# Editing a nanobody against a GreA/GreB C-terminal domain protein

The target was a Micrococcales protein containing a transcription elongation factor GreA/GreB C-terminal domain. The site combined a strand surface with flanking loops, mixing hydrophobic and acidic side chains.

Target sequence: MEDVVEKIWMTPTALQRLQEELAELTRGGAQSSARARELRGLIEHAEVAAKPDDGRVEPGMQVSVRFESTGREATFLLGSRALAGLDPTVEVDVYSADSPLGRALVGSTVGSTVTFTPPAGQQRVSVLAAVPFA

Starting nanobody: QVQLQESGGGLVQAGGSLRLSCAASGRTDSIHVMGWFRQAPGTEREFVAAILKIGGTTYYADSVKGRFTISIDKAKNTVYLQMNSLKPEDTAVYYCAAASGGRSARGRFYWGQGTQVTVSS

Co-folded model of the target and the binder:
């Protein structure tokens, strides 16, 4: 039975860049460094497959939302900004899954409304679309 | 840029059927999902149905599940909403919607102008 291990979604290019950095550190004799340990953890838990096409929001999805208080709409990749930054072909806005909005969105489905509480007060957000990012 | 044009709205008796169409034009090859929302007076715009362009997966609001069917003609970039067993509560302006996506910063969400559906008792 596998322990609960949180997977970290990233693009295949981002994973390749992490692997290249670890290889460079190892050649330089820094294989026991804190960075090398961090990289091994990221690589070990990496998930590069497209997410299921089921309308459920999770990291690795492009999500469109409407902020109900203002009517403003946003479309973004839900994931890690640092990891997405390793892939120069990712030009879409990236919102952190660990942000208050990101945490409220994970696990929701297209057509639902979620709430979250930024410093300015509670907001309602409608999920308009969630599609696998590829 | 994507433009969405709805058609097929109108007046129908309760229990009747109506079929909405929405044609997408412009840079349609970047569209990943199309769907429908609706808004009755004094209410928030609410989700009705959506379909993913490539895989054909469909989503429905609980209030319409079993009565409405969404479909897509990929060659025409046209989505359809077959509405059966209509109720007065389905009365609303129905808006077509589309989301573009991919790796470009040009990923956006688009709305049509809306088409009125009125279901009389």
């Amino acid at each position: 039975m596998e322990d609960v291990v949180e997977k970290i979604w990233m693009t295949p290019t981002a994973l390749q860049r992490l692997q290249e950095e670890l290889a460079e550190l190892t050649r330089g004799g820094a294989q026991s460094s804190a960075r090398a340990r961090e990289l091994r953890g990221l690589i070990e838990h990496a998930e590069v497959a497209a997410k299921p096409d089921d309308g459920r929001v999770e990291p690795g999805m492009q999500v469109s939302v409407r902020f109900e208080s203002t009517g403003r709409e946003a479309t973004f990749l839900l994931g890690s900004r640092a990891l997405a930054g390793l892939d120069p072909t990712v030009e879409v806005d990236v919102y952190s899954a660990d942000s208050p909005l990101g945490r409220a969105l994970v696990g929701s489905t297209v057509g639902s409304t979620v709430t979250f509480t930024p410093p300015a007060g509670q907001q309602r957000v409608s999920v308009l679309a969630a599609v696998p990012f590829a | 840029q994507v433009q969405l044009q709805e058609s097929g709205g109108g007046l129908v008796q309760a229990g009747g059927s109506l079929r909405l169409s929405c044609a997408a034009s412009g840079r349609t090859d970047s569209i990943h999902v199309m769907g429908w929302f609706r808004q009755a007076p004094g209410t928030e715009r609410e989700f009705v149905a959506a379909i993913l362009k490539i895989g054909g997966t469909t989503y429905y609001a609980d209030s319409v599940k079993g009565r409405f069917t969404i479909s897509i003609d990929k060659a025409k970039n046209t989505v359809y909403l077959q509405m059966n067993s209509l109720k007065p509560e389905d009365t609303a302006v129905y808006y077509c919607a589309a989301a573009s996506g991919g790796r470009s910063a040009r990923g956006r969400f688009y709305w049509g102008q809306g088409t009125q559906v009125t279901v009389s008792s």

Every structure and outcome here was predicted by computation, and none was measured. Numbering runs sequentially along each chain, without an antibody scheme. Edited residues always belong to the binder, and the residues they touch to the target.

## Step 1: Leu52Tyr, Tyr59Arg, Gly101Tyr, Phe109Arg

CDR2 received tyrosine in place of Leu52, which lay against target Asp53 and Val131, and arginine in place of Tyr59, which covered Asp54 and Gly55. CDR3 received tyrosine in place of Gly101, which grazed Gln62, and arginine in place of Phe109, which rested on Ser64 and Leu128. Predicted binding was far weaker, with no reliable pose. Charge beside the target's Leu128 may have contributed.

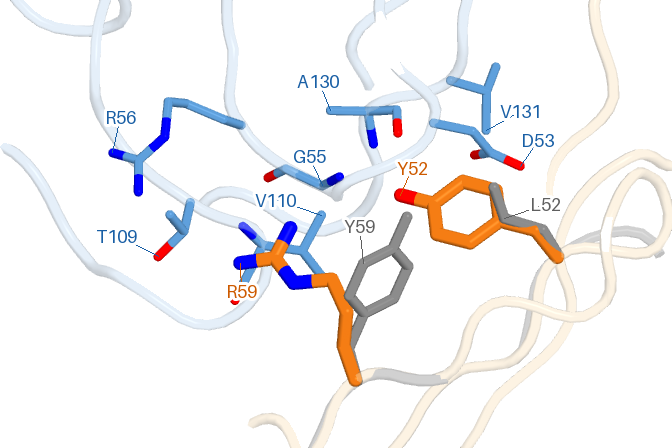
Binder edits Tyr59Arg and Leu52Tyr near target Asp53 and Val110, with old side chains gray, new ones orange and target residues blue. Throughout, dashed lines are the polar contacts of just the one model drawn; a bond that most other predictions lack is treated as absent in the text.

## Step 2: Thr57Ile, Gly102Ser, Arg103Tyr, Phe109Pro

Isoleucine went in place of CDR2's Thr57, beside target Asp53. CDR3 took serine in place of Gly102, whose backbone hydrogen-bonded to Gln62, tyrosine in place of Arg103, which paired with Asp87 and hydrogen-bonded to Thr89 and Glu91, and proline in place of Phe109. The modelled interface deteriorated sharply, leaving placement uncertain. Tyrosine cannot form the salt bridge, one possible cost.

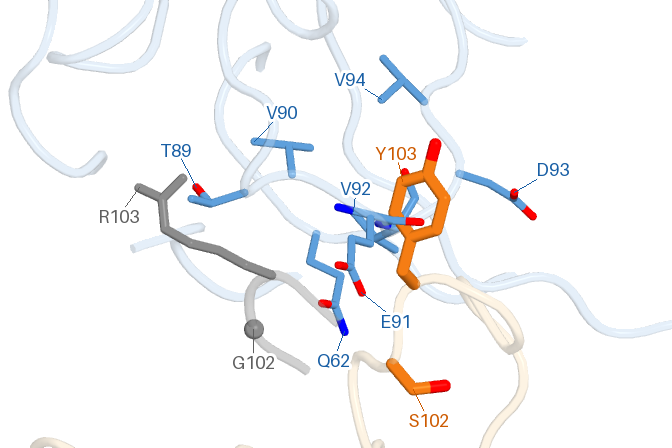
Arg103Tyr and Gly102Ser with target Gln62, Thr89 and Glu91.

## Step 3: Ser100Gly, Arg103Ser, Gly107Phe, Phe109Asn

CDR3 took glycine in place of Ser100, another backbone partner of target Gln62, serine in place of Arg103, phenylalanine in place of Gly107, which brushed Thr75, and asparagine in place of Phe109. The calculation strongly disfavored this variant and settled on no pose. It plausibly gave up both charge pairing and hydrophobic cover.

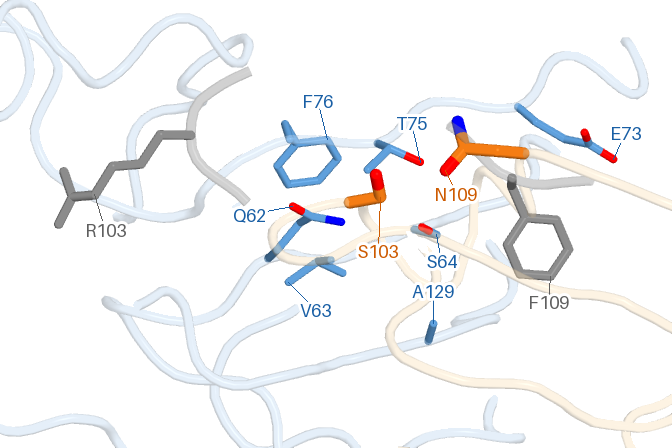
Arg103Ser and Phe109Asn with target Gln62, Ser64 and Thr75.

## Step 4: Gly102Ser, Arg108Phe, Phe109Ser

Serine went in place of both Gly102 and Phe109, removing the ring from target Leu128, and phenylalanine in place of Arg108, which skimmed Thr75. The set was predicted to be tolerated, about level with the starting design, which remained the current lead. The binder sat differently: Ser102 grazed target Val110, and the other new residues held no steady contact. The contacts did not explain the tie.

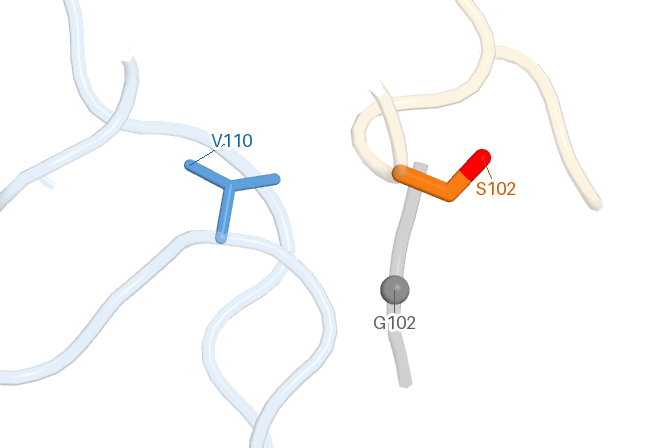
Gly102Ser beside target Val110.

## Step 5: Leu52Val, Ser104Arg, Phe109Gly

Valine went in place of Leu52, arginine in place of Ser104, which lightly touched target Glu91, and glycine in place of Phe109. The variant underperformed badly in silico and could not be placed reliably. Shrinking two hydrophobic side chains may have left too little cover for the target's Val131 and Leu128.

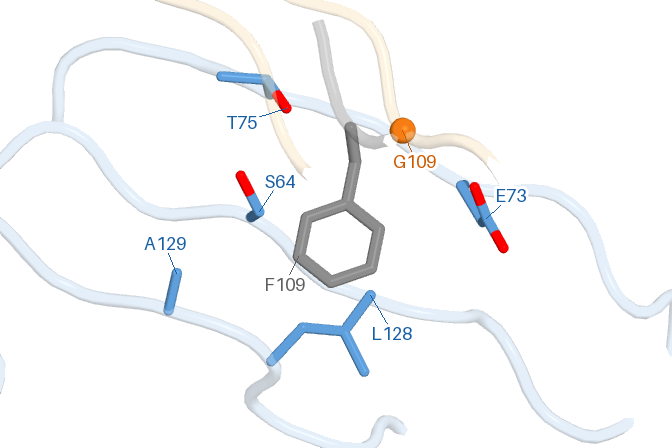
Phe109Gly opposite target Ser64 and Leu128.

## Step 6: Tyr59Asn, Arg103Lys, Gly107Leu

This step put asparagine in place of Tyr59, over target Asp54 and Gly55, lysine in place of Arg103, the partner of Asp87, and leucine in place of Gly107, near Thr75. The modelled interface improved, and this became the current lead.

The pose shifted. Asn59 hydrogen-bonded to the backbone of target Val110, while Lys103 lacked the salt bridge but made backbone bonds with Pro132 and Phe133. Leu107 lay against Gln62, Thr75 and Val131 and bonded to Gln62 through its backbone. Filling space that glycine had left empty probably helped, though no edit was isolated.

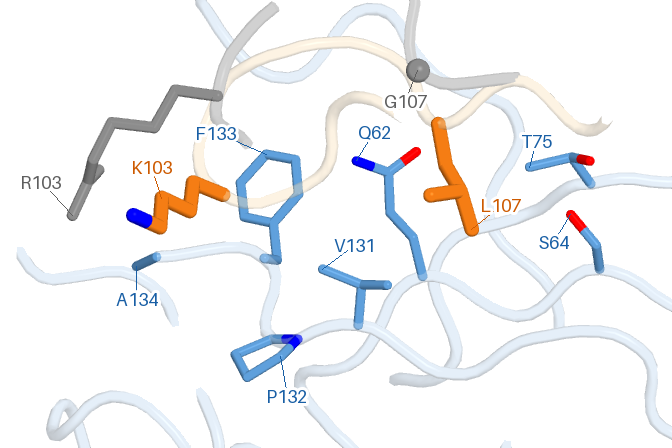
Arg103Lys and Gly107Leu with target Gln62, Thr75 and Phe133.

## Step 7: Lys103Arg, Ser104Tyr

Arginine returned in place of Lys103, and tyrosine went in place of Ser104. Both old residues made backbone bonds to target Phe133. Predicted binding was much stronger, and the current lead adopted both edits.

Arg103 now rested on target Ala134, without lysine's backbone bonds. Tyr104 kept its backbone bond and added packing against Phe133, a plausible aromatic gain. Binder Arg45 also lost its close approach to target Arg66, perhaps easing repulsion.

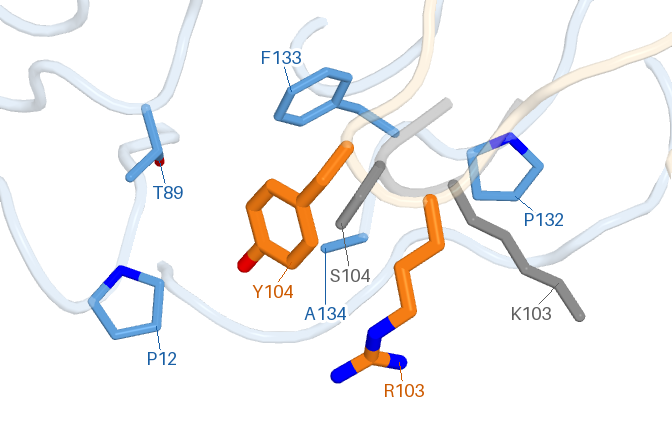
Lys103Arg and Ser104Tyr beside target Phe133 and Ala134.

## Step 8: Gly102Leu, Tyr104Ser

Leucine went in place of Gly102, whose backbone again bonded to target Gln62, and serine in place of Tyr104, which lay on Phe133. The pair was predicted to be severely damaging, and no dependable pose emerged. Either the lost ring or crowding near Gln62 could have been responsible.

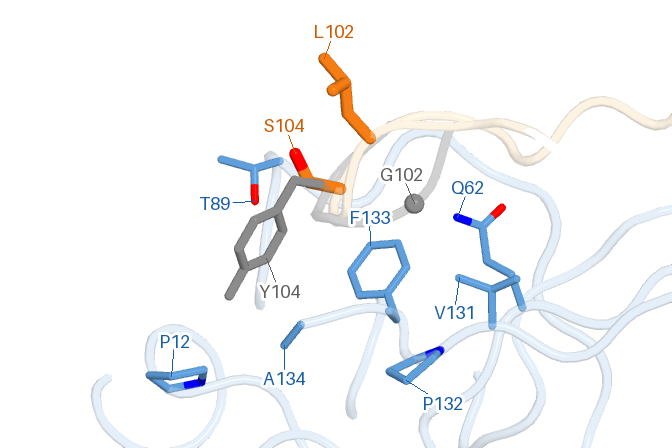
Tyr104Ser and Gly102Leu with target Gln62 and Phe133.

## Step 9: Arg106Pro, Leu107Met, Phe109Pro

CDR3 received proline in place of Arg106, which leaned on target Val92, methionine in place of Leu107, over Gln62, Thr75 and Val131, and proline in place of Phe109, which now also reached Ala129. The variant fell far behind the current lead in silico, its position unresolved. Two prolines may have distorted the loop.

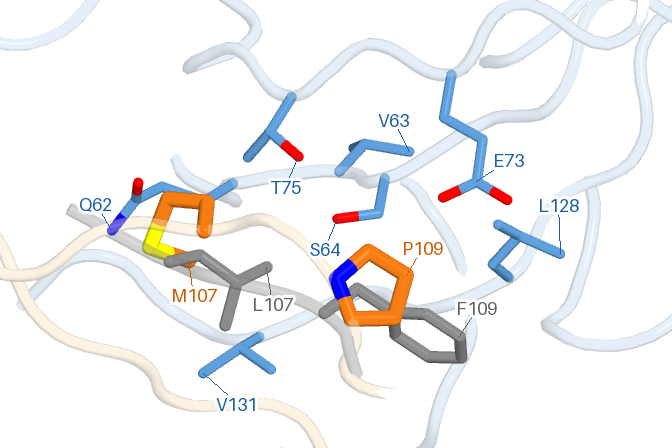
Leu107Met and Phe109Pro with target Gln62, Thr75 and Leu128.

## Step 10: Arg103Leu, Ala105Leu, Phe109Ile

Leucine went in place of both Arg103, beside target Ala134, and Ala105, whose backbone bonded to Gln62, with isoleucine in place of Phe109. The calculation heavily disfavored the set and gave no trustworthy pose. Hydrophobic character alone apparently could not substitute for shape.

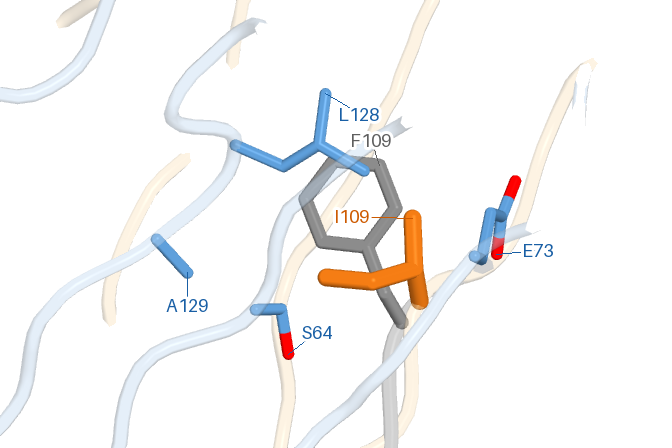
Phe109Ile facing target Ser64, Leu128 and Ala129.

## Step 11: His32Arg, Tyr104Ser, Arg106Ser, Leu107Trp

CDR1 took arginine in place of His32, which hydrogen-bonded to target Asp53 and touched Val131. CDR3 took serine in place of both Tyr104 and Arg106, and tryptophan in place of Leu107. The modelled interface deteriorated greatly, with no clear placement. The serines may have sacrificed packing on the target's Phe133 and Val92.

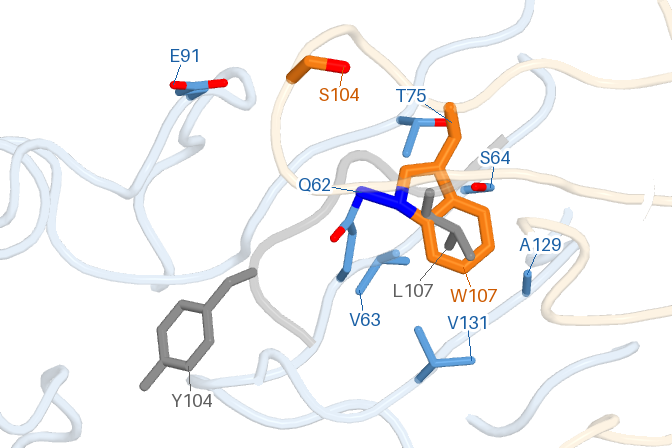
Leu107Trp and Tyr104Ser with target Gln62, Thr75 and Glu91.

## Step 12: Gly102Ser, Leu107Ile, Phe109Arg

Serine went in place of Gly102 and isoleucine in place of Leu107, both partners of target Gln62, with arginine in place of Phe109. Predicted binding was much weaker, and the pose was uncertain. Arginine seemed a poor match for the target's Leu128, though either companion edit could share the blame.

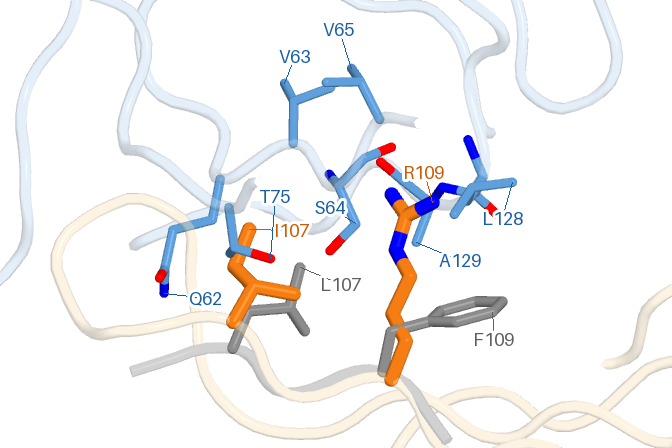
Leu107Ile and Phe109Arg with target Gln62, Ser64 and Leu128.

## Step 13: Gly102Asp, Phe109Leu

This step put aspartate in place of Gly102, next to target Gln62, and leucine in place of Phe109, over Ser64, Leu128 and Ala129. It underperformed by a wide margin in silico. Asp102 held no steady contact, Leu109 kept Ser64 and Leu128 but missed Ala129, and binder Leu107 left Thr75. These losses suggested that CDR3 had become less well seated.

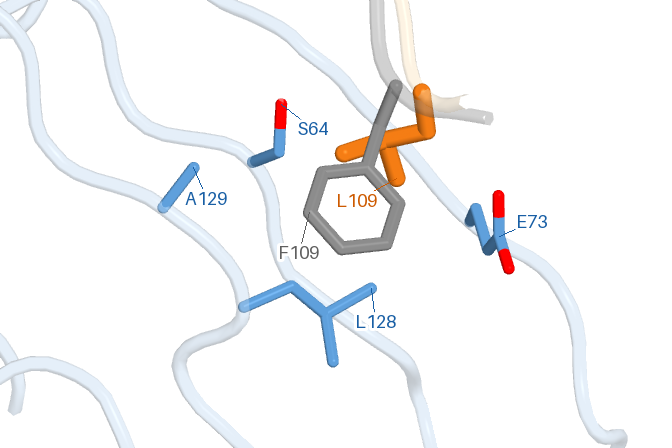
Phe109Leu against target Ser64, Leu128 and Ala129.

## Step 14: Leu52Asn, Gly55Arg, Asn59Leu, Arg108Glu

Asparagine went in place of Leu52, which lay against target Asp53. Arginine went in place of the binder's Gly55, leucine in place of Asn59 and glutamate in place of Arg108, three residues then without steady contacts. The combination was predicted to be advantageous and became the current lead.

In a shifted pose, binder Asn52 and Thr57 hydrogen-bonded to target Asp53, while His32 lost that bond. Arg55 lay against Asp53 and Pro132, Leu59 covered target Asp54, Gly55 and Val110, and Glu108 merely brushed Thr75. Polar partners for the aspartate and hydrophobic cover for the valine probably suited this loop region, although the credit could not be divided.

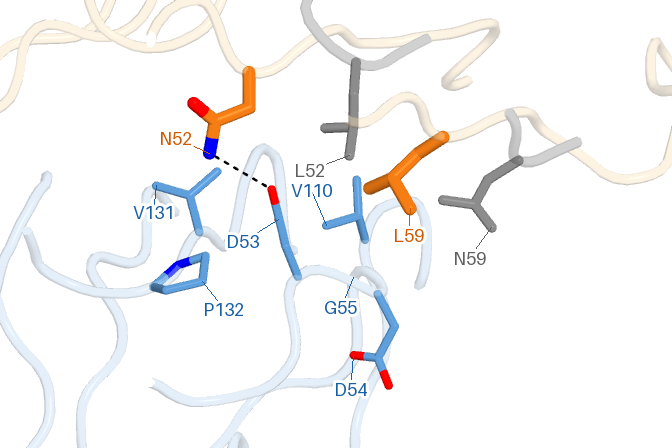
Asn59Leu and Leu52Asn with target Asp53, Asp54 and Val110.

## Step 15: Asn52Arg, Leu107Trp

Arginine went in place of Asn52, the hydrogen-bond partner of target Asp53, and tryptophan in place of Leu107, now nestled among Gln62, Thr75, Phe76 and Val92. The modelled interface deteriorated markedly, leaving no credible pose. Both replacements may have been too bulky.

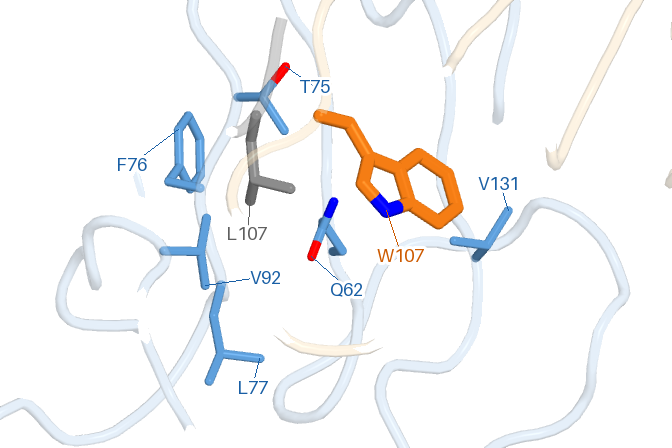
Leu107Trp among target Gln62, Thr75, Phe76 and Val92.

## Step 16: Leu59Asp, Arg103Lys, Ala105Gly

Aspartate went in place of Leu59, over target Asp54 and Val110, lysine in place of Arg103, again engaging Asp87, Thr89 and Glu91, and glycine in place of Ala105, which grazed Val92. The variant was strongly disfavored by the calculation and lacked a settled pose. Repulsion from the target's Asp54 was a plausible cause, especially as Lys103 had accompanied a gain in step 6.

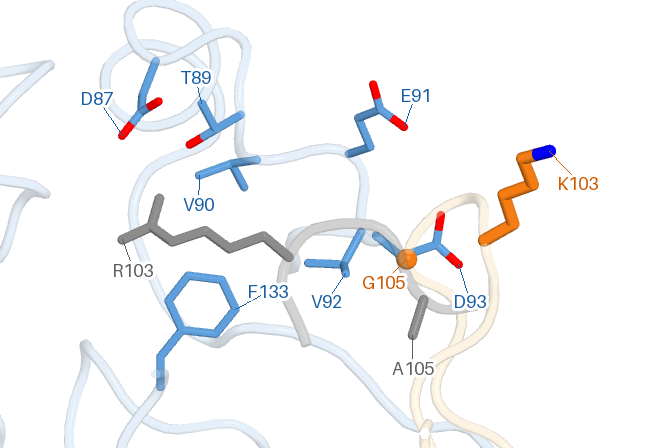
Arg103Lys and Ala105Gly with target Asp87, Thr89 and Glu91.

## Step 17: Gly101Tyr, Arg103Gly, Phe109Pro

CDR3 took tyrosine in place of Gly101, which skimmed target Gln62, glycine in place of Arg103, and proline in place of Phe109. Predicted binding was far weaker, and placement was unreliable. Removing the side chains that met the target's Asp87 and Leu128 probably undermined the loop's hold.

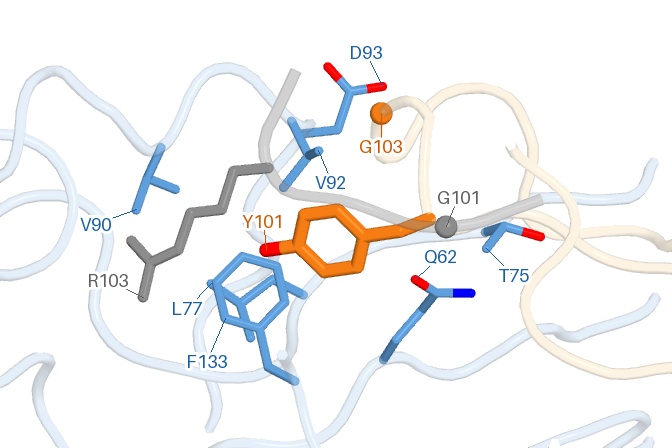
Gly101Tyr and Arg103Gly with target Gln62, Val92 and Phe133.

## What the predictions favor

The best design came from step 14 and far outperformed the start in silico, with a confidently modelled interface. It carried the edits Asn52, Arg55, Leu59, Tyr104, Leu107 and Glu108.

Final sequence: QVQLQESGGGLVQAGGSLRLSCAASGRTDSIHVMGWFRQAPGTEREFVAAINKIRGTTLYADSVKGRFTISIDKAKNTVYLQMNSLKPEDTAVYYCAAASGGRYARLEFYWGQGTQVTVSS

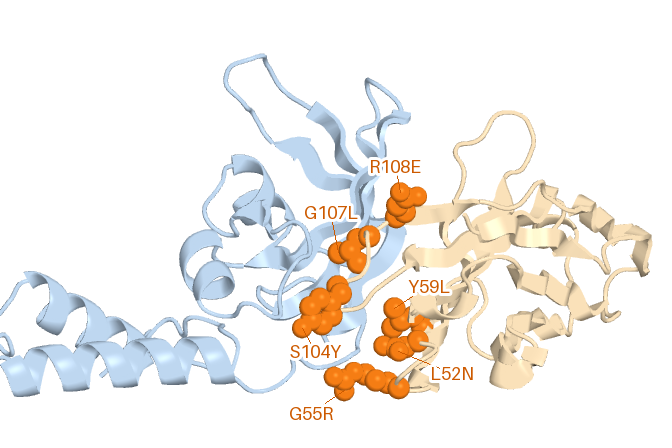
The final complex, with the target pale blue, the binder pale orange and side chains differing from the start as orange spheres.

Because edits always came in groups, individual preferences remain inferences. In CDR3, the predictions favored Arg103 against target Asp87, Thr89 and Glu91, with aromatic Tyr104 alongside, finally resting on Thr89 and Glu91. They favored leucine at 107 among target Gln62, Thr75, Phe76 and Val92, and phenylalanine at 109 over Ser64 and Leu128. Binder Ser100 supplied a backbone bond to Gln62.

In CDR2, they favored hydrogen-bonding Asn52 and Thr57 at target Asp53, Arg55 nearby, and hydrophobic Leu59 over Val110. Unedited residues completed the interface: binder Val33 on target Val131, Phe37 on Leu128, Phe47 on Val110, Glu44 paired with Arg124, and Trp111 bonded to Glu73.

The calculations argued against an acid at binder position 59, proline in CDR3, aromatic bulk at 101 or 107, and uncharged residues at 103. Replacing Gly102 or Phe109 always accompanied a large predicted loss, except once, when the binder adopted a different pose and only drew level.